A binder for this site on the DUF5004 domain-containing protein from Adhaeribacter faces a mixed chemical problem. The surface is built largely from strands and loops, with aromatic and aliphatic side chains lying among charged and polar groups. Covering the nonpolar parts is favorable, but any polar group that loses its water needs a new partner.

The target sequence: MKNTFRLLTVACVFLFAACDDEDEEANLNRTQLLTSGAWQISSSTVNPARDFNGDGTPETDLTQFIKPCNLDDITIYKTDKTYSEEEGATKCNPASPQVYGTGTWSLGNNDTELTTTATGASSSITYKIEEISANSLRLSQEVTDSSGATYTFTSTWKH

The starting design, a 65-residue minibinder: QEREYELRFNDEVFRFKLKPGETAFFLAKDDGFPVMVKIDKDGKAVVSSNRPLTAKIKVEVKRLQ

Co-folded model of the target and the binder:
């Protein structure tokens, strides 16, 4: 047994059971990922395309409509199940408070759905979490219009 | 039954007609994100977006008739 490493037949497999070598990144849960930092929007899309600006051309890219002074805004999900929304370096309205929104959040449906309730709101919003990682969050909603057509709205957030 | 509604989004005003279960879509000009209004079975407006709505993004819906 002096050559325990020579016990290669099983040691490689065991490695994850008894490692003094570290494999530390594997255990972040979705709550830890969501609360790990400030989220800044990187994209907003709709599929299929819809004509939002009335020019007769359907658009998929809604990010183009976000004013630059709102692109640096951030959302922070906190471990106490609250969230805040904050201006960033710039404000479209200089009188706006730096923290301009708060509410509560929860994860549901085996941590595949994020539900938010803004402070004072009478209803909640539930998003599907399409992807979450250490630096990326992708949320979606499906909406059905009066004609029966279904649209998926997707937002991607980074930090 | 189809009814007429007014959505106030900050300084923007939209008027639209909806039946219960239908959804109307608007693009918030100042923030560039969609605002969806659905009338529930009790006739109340449910407002949503692809991100949380907050006091910075003031959205009010009222029935006009």
């Amino acid at each position: 047994m002096k050559n325990t490493f020579r016990l290669l037949t099983v040691a490689c497999v065991f490695l994850f059971a008894a490692c003094d070598d570290e494999d530390e990144e594997a255990n972040l849960n979705r709550t830890q990922l969501l609360t790990s930092g400030a989220w800044q929007i990187s994209s907003s899309t709709v599929n299929p395309a819809r004509d939002f600006n009335g020019d007769g051309t359907p658009e998929t890219d809604l990010t183009q409509f976000i004013k630059p002074c709102n692109l640096d805004d951030i959302t922070i999900y906190k471990t106490d199940k609250t969230y805040s929304e904050e201006e960033g370096a710039t404000k479209c309205n200089p009188a706006s408070p730096q923290v301009y929104g708060t509410g509560t959040w929860s994860l549901g449906n085996n941590d595949t759905e994020l539900t938010t309730t803004a402070t004072g709101a009478s209803s909640s919003i539930t998003y599907k979490i399409e992807e979450i990682s250490a630096n990326s969050l992708r949320l979606s909603q499906e909406v059905t219009d009066s004609s029966g057509a279904t649209y998926t709205f997707t937002s991607t957030w980074k930090h | 039954q189809e009814r007429e509604y007014e959505l106030r989004f900050n300084d923007e005003v939209f008027r639209f007609k909806l039946k219960p279960g239908e959804t109307a879509f608007f693009l918030a000009k100042d923030d560039g994100f969609p605002v969806m209004v659905k009338i529930d079975k009790d006739g109340k407006a449910v407002v949503s977006s692809n991100r949380p709505l907050t006091a910075k993004i003031k959205v009010e819906v009222k029935r006009l008739q």

All structures and outcomes here are computed predictions, with no affinity measurements behind them. Each candidate is made from the working design, the best so far, and compared with it.

## Candidate 1: G32F

Binder G32, in strand 4, lies at the edge of contact with target L62, F65 and I66. Replacing it with phenylalanine is predicted to be deleterious, and the binder can no longer be placed reliably. Although the neighbors are hydrophobic, there may be no room for a ring, or the backbone may need glycine.

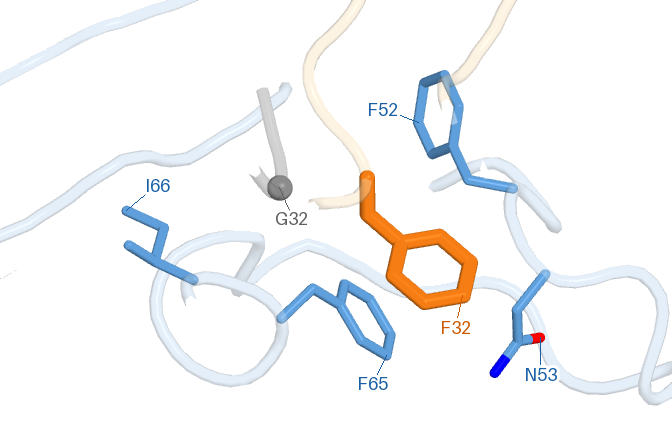
G32F near target F52, N53, F65 and I66, with the old side chain in gray, the new in orange and target residues in blue. Each close-up shows one of several predicted models, with close polar atoms joined by dashes; the text follows the consensus of the predictions, so the two can differ.

## Candidate 2: K29R

The binder's loop residue K29 only grazes target F65 and K67. Arginine here is predicted to be neutral, so lysine stays. R29 makes no lasting contact with the target, which probably explains why swapping one positive side chain for another matters little.

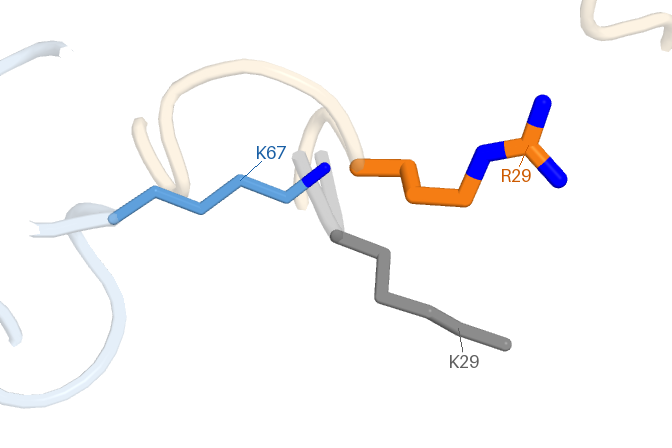
K29R beside target K67.

## Candidate 3: A55Y

Binder A55 sits in a loop, brushing target Y100. With tyrosine in its place, the candidate ranks about the same and is not adopted. The new ring also merely brushes Y100: neighboring aromatic groups do not necessarily stack.

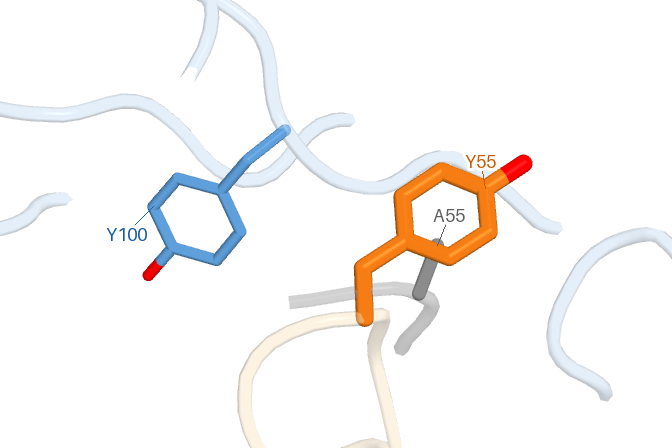
A55Y beside target Y100.

## Candidate 4: T54S

In the same loop, binder T54 rests against target E85 and G101. Serine keeps the hydroxyl and removes a methyl group. The result is a predicted gain, and T54S enters the working design.

S54 lies against target E85 and Y100. Hydrogen bonds also appear from binder R51 to target Y100 and from the binder's S49 backbone to target Q141. The smaller side chain may let the whole loop settle more closely.

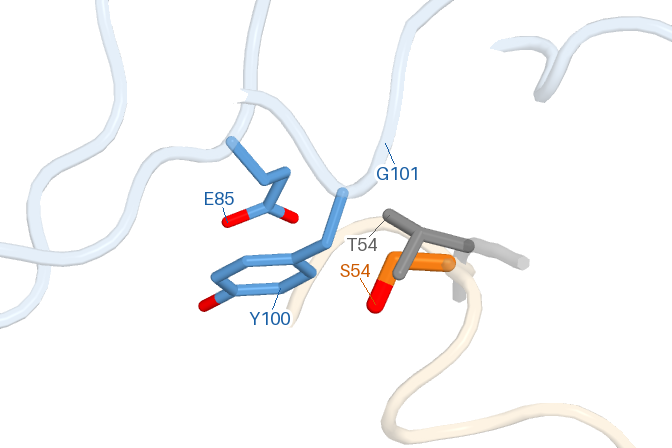
T54S with target E85, Y100 and G101.

## Candidate 5: L27V/M36I/P52F

Binder L27, in strand 3, contacts target F52 and F65. Binder M36, in strand 4, meets target V143 and F153, and the binder's loop residue P52 sits against target Y83, E85 and T116. Together the changes rank worse and are discarded.

V27 keeps its partners, but I36 loses target F153 and the new phenylalanine only skims target E85. Binder N50 also loses its hydrogen bond to target S44. Poorer shape matching is plausible, though no single change can be blamed.

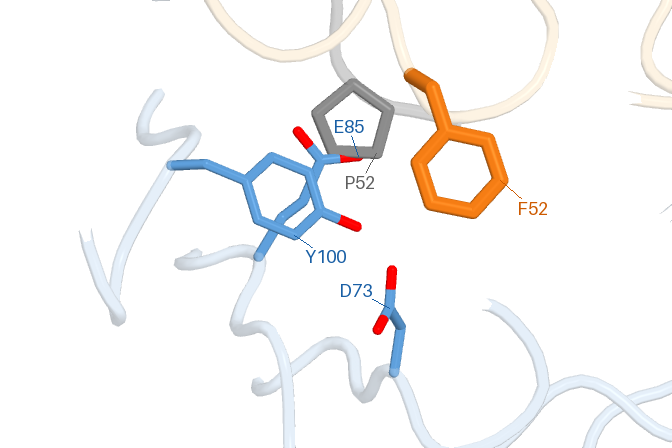
P52F near target D73, E85 and Y100, with the old binder laid onto the new pose.

## Candidate 6: D30E

The binder's loop residue D30 lies against target K67 and forms a salt bridge with it, while its backbone hydrogen-bonds to target N70. Lengthening it to glutamate brings a predicted loss, so the working design is unchanged.

E30 makes only a backbone hydrogen bond to target K67. Contacts shift elsewhere too: binder F33 gains target N70, while binder S54 loses target E85. In this setting, the extra methylene may carry the charge out of position for the salt bridge.

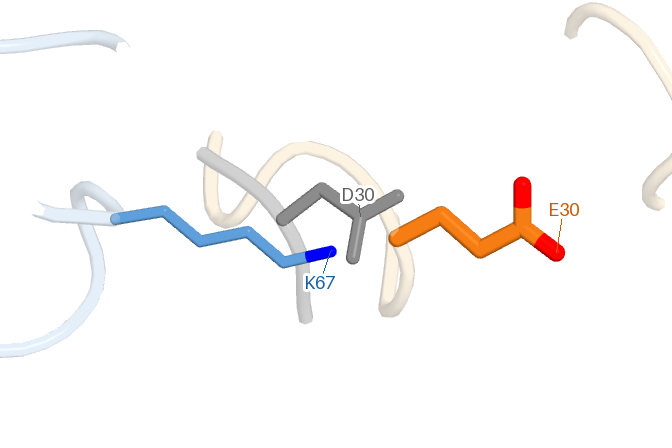
D30E beside target K67.

## Candidate 7: K29G/F33L/S54M

Binder K29 grazes target F65; binder F33, in strand 4, nestles against target I41, I66 and W157; and binder S54 meets target E85 and Y100. This combination is predicted to be strongly deleterious and is dropped.

No dependable bound arrangement emerges. A looser loop, the missing aromatic ring or crowding at position 54 could each contribute, but their effects cannot be separated.

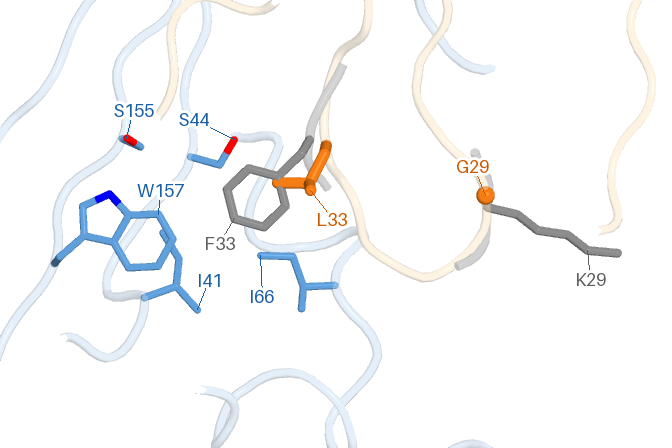
F33L and K29G laid onto the earlier design's pose, with target I41, S44, I66, S155 and W157.

## Candidate 8: L53D

The binder's loop residue L53 leans on target I125, and its backbone hydrogen-bonds to target Y83. Aspartate ranks far worse, and leucine stays. The modelled complex becomes uncertain, probably because a carboxylate is costly to strip of water and cannot replace leucine's hydrophobic contact.

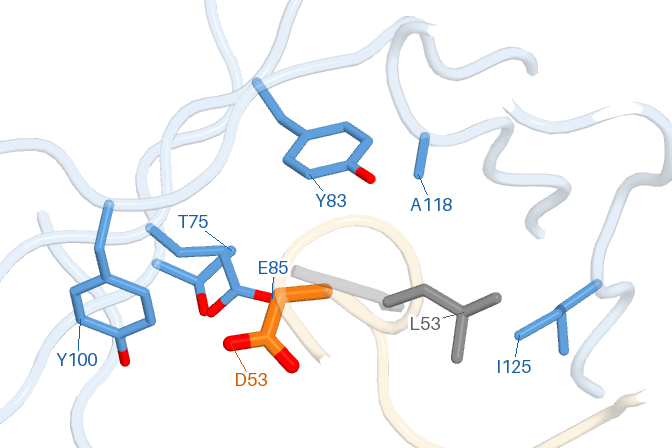
L53D laid onto the earlier design's pose, with target T75, Y83, E85, Y100, A118 and I125.

## Candidate 9: R51M

The binder's loop residue R51 forms a salt bridge with target E85, hydrogen-bonds to target Y100 and lies against target W157, while its backbone bonds to target Y127. Methionine gives a predicted loss and is not kept.

M51 preserves the backbone bond and contacts target I41, I66 and W157, but the side-chain polar links are gone. Added hydrophobic contact apparently does not repay their loss.

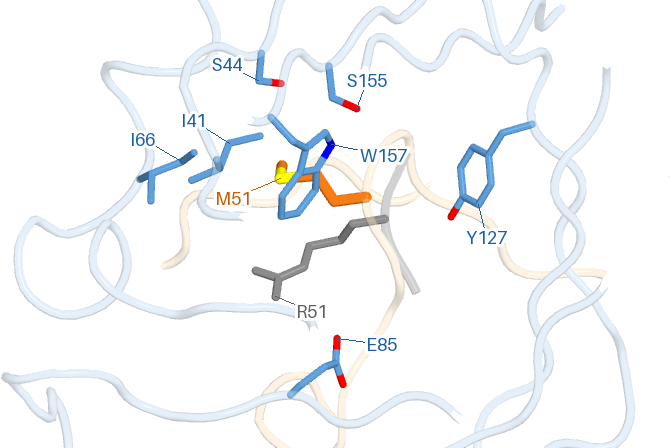
R51M among target I41, I66, E85, Y127 and W157.

## Candidate 10: F33M

Here methionine replaces binder F33, the ring against target I41, I66 and W157. The change is predicted to be deleterious, so phenylalanine remains.

M33 finds no stable target contact, and the salt bridge from binder R51 to target E85 disappears. A flexible chain seems a poor substitute for a flat, rigid ring, which may also help position its neighbors.

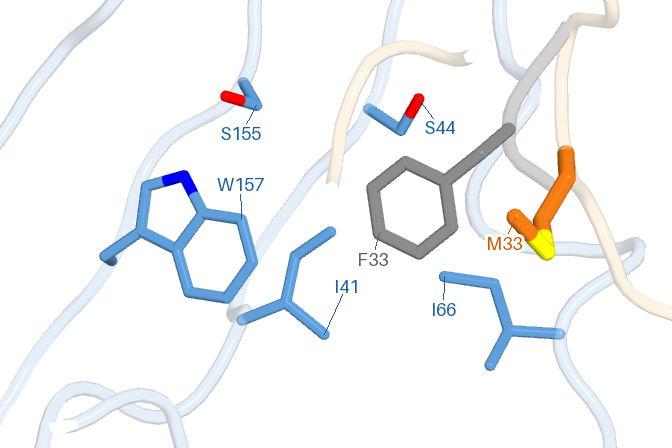
F33M with target I41, S44, I66, S155 and W157.

## Candidate 11: R51H

Histidine now replaces binder R51, whose target partners are E85, Y100, Y127 and W157. The candidate ranks worse and is set aside.

H51 keeps none of those contacts and only brushes target I66. Histidine is shorter and mostly uncharged at neutral pH, so this result, like that for methionine, suggests a need for arginine's reach and charge.

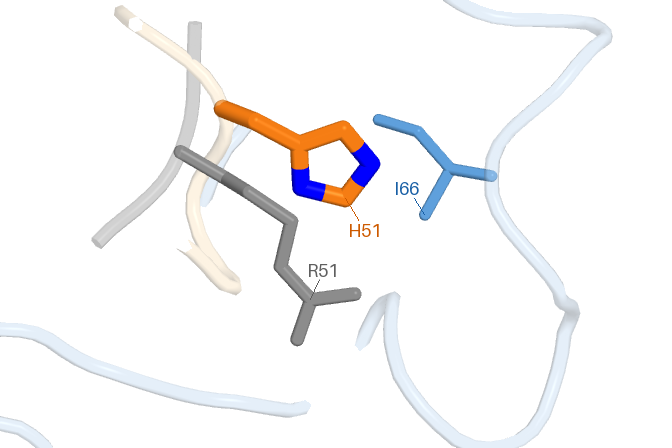
R51H near target I66, with the old binder laid onto the new pose.

## Candidate 12: T23L

The binder's loop residue T23 lightly touches the target stretch from V143 to S146. Changing it to leucine is a predicted loss, and threonine is retained.

L23 actually makes fuller contact with target V143, T144 and D145, and binder S54 gains a hydrogen bond to target E85. These contacts do not explain the outcome.

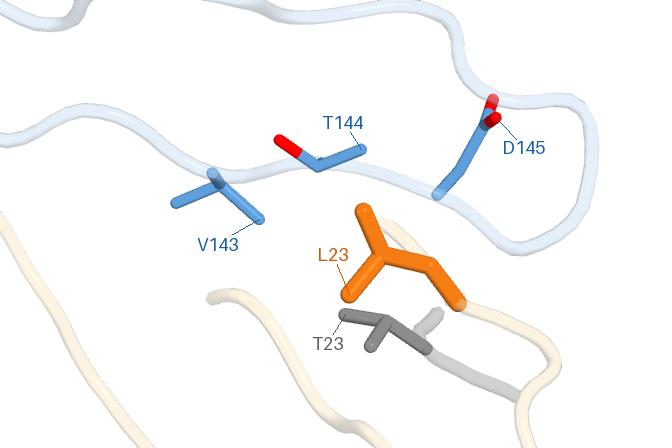
T23L with target V143, T144 and D145.

## Candidate 13: D31T

Binder D31, in a loop, makes glancing contact with target F65 and I66. Threonine is predicted to be beneficial and joins T54S in the working design.

The T31 backbone hydrogen-bonds to the backbone of target K67. Binder F33 gains contact with target N70 and the binder's S49 backbone bonds to target Y127, although binder P34, M36 and N50 give up some contacts. Removing a charge beside hydrophobic residues may let the backbones approach each other.

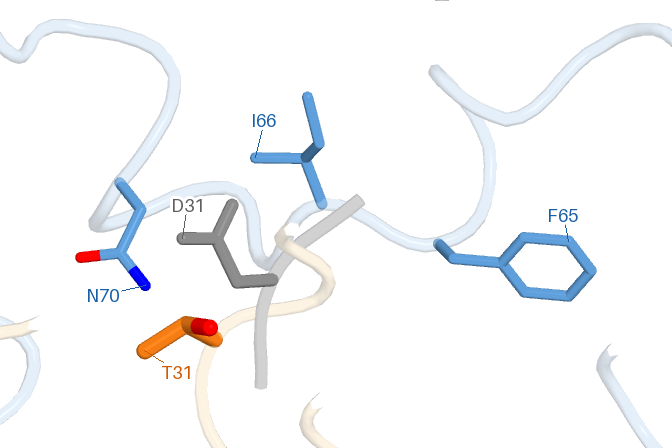
D31T with target F65, I66 and N70.

## Candidate 14: E22Q/D30E/N50V

These changes all fall in binder loops. E22 rests on target S146, D30 now makes only a backbone hydrogen bond to target K67, and N50 hydrogen-bonds to target S44. The candidate ranks better, and all three changes are carried forward.

Q22 contacts target D145 and S146 and hydrogen-bonds to the latter's backbone. E30 keeps its backbone bond, while V50 sits loosely among target residues including I41, F153 and W157. Binder L18, P34 and V46 pick up target S146, L62 and S123, respectively.

Removing a negative charge near target D145 may help, as may placing valine in largely nonpolar surroundings, but neither change is isolated. D30E, deleterious alone earlier, may be tolerated because there is no longer a salt bridge to lose.

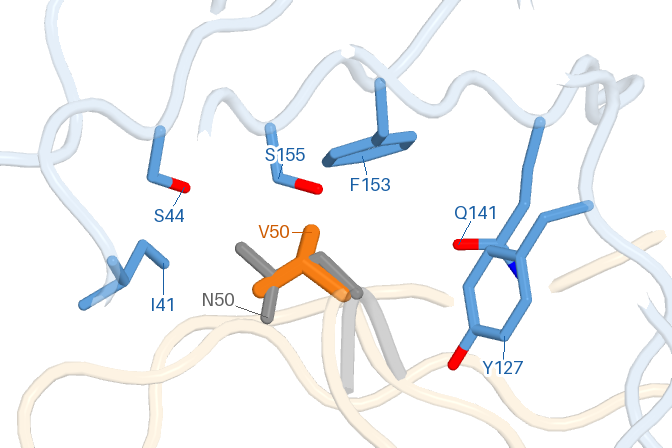
N50V among target I41, S44, Y127, Q141, F153 and S155.

## Candidate 15: Q22N/F33Y/P52I

Binder Q22 engages target D145 and S146, binder F33 meets target I66 and N70, and binder P52 fits against target T75, Y83, E85 and T116. The outcome is a large predicted loss, and the working design stands.

N22 loses the hydrogen bond to target S146, Y33 keeps the same neighbors, and I52 contacts target Y83 and A118, with a backbone bond to target E85. Binder R51 gains target D73 but loses its backbone bond to target Y127, and binder L53 leaves target I125. Proline may be holding this loop in shape, though the accompanying changes leave that uncertain.

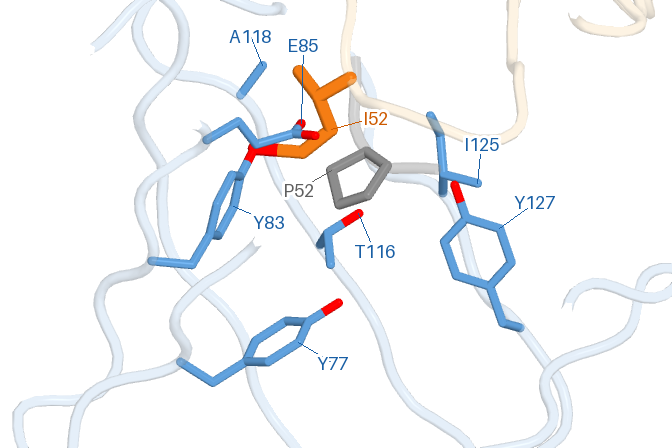
P52I among target Y83, E85, T116, A118, I125 and Y127.

## Candidate 16: E30K/V46T/R51E

The binder's E30 backbone bonds to target K67, and binder V46, in strand 5, touches target S123. Binder R51 pairs with target E85 and also engages target T75, Y127 and W157. This candidate ranks far worse and is rejected.

Its position on the target cannot be assigned with confidence. Repulsion between binder E51 and target E85 would fit the other results at position 51, but binder K30 near target K67, or the more polar T46, could also contribute.

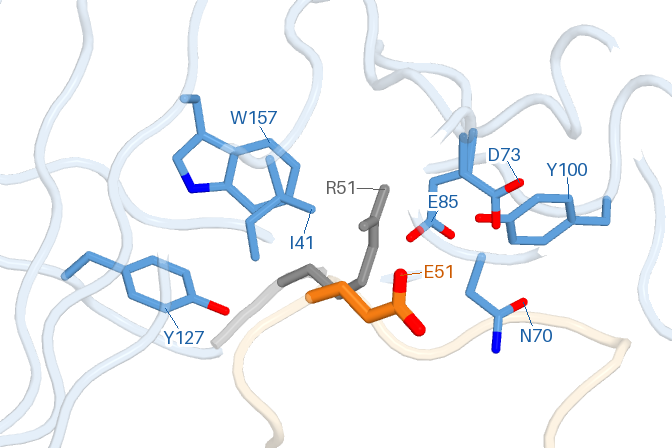
R51E with target I41, N70, D73, E85, Y100, Y127 and W157.

## The resulting design

The best design overall is candidate 14, carrying E22Q/D30E/D31T/N50V/T54S. It ranks far better than the start, and its interface is predicted with confidence.

Its sequence: QEREYELRFNDEVFRFKLKPGQTAFFLAKETGFPVMVKIDKDGKAVVSSVRPLSAKIKVEVKRLQ

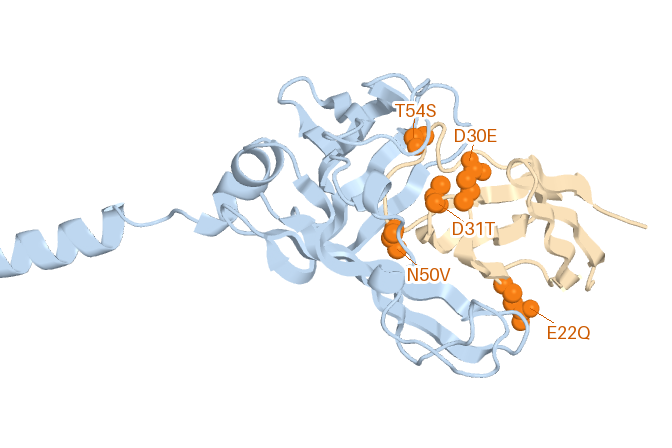
The whole final complex, with the target in pale blue, the binder in pale orange and side chains that differ from the start as orange spheres.

The predictions favor a closely fitted binder loop at positions 51 to 54. They prefer arginine at 51, reaching target E85 while lying against target W157, a hydrophobic leucine at 53 against target I125, and a small serine at 54 beside target E85 and Y100. Proline at 52 also looks suitable, although it is replaced only alongside other changes.

Near target F65, I66 and K67, the favored binder residues are an uncharged threonine at 31, glycine at 32 and an aromatic ring at 33. Binder F25, L27, P34 and M36 cover a hydrophobic target surface that includes F52, F65 and F153, while binder K56 pairs with target D73 and E87. Those roles rest on modelled contacts rather than isolated changes, and Q22, E30 and V50 are supported only as a group.

The predictions argue against removing the arginine at 51, putting an acid at 53, adding a bulky ring at 32, trading the ring at 33 for a flexible chain or placing leucine at 23. Larger side chains at the fringe positions 29 and 55 bring no predicted benefit. On this target, fit and well-placed polar partners appear to count for more than added hydrophobic bulk.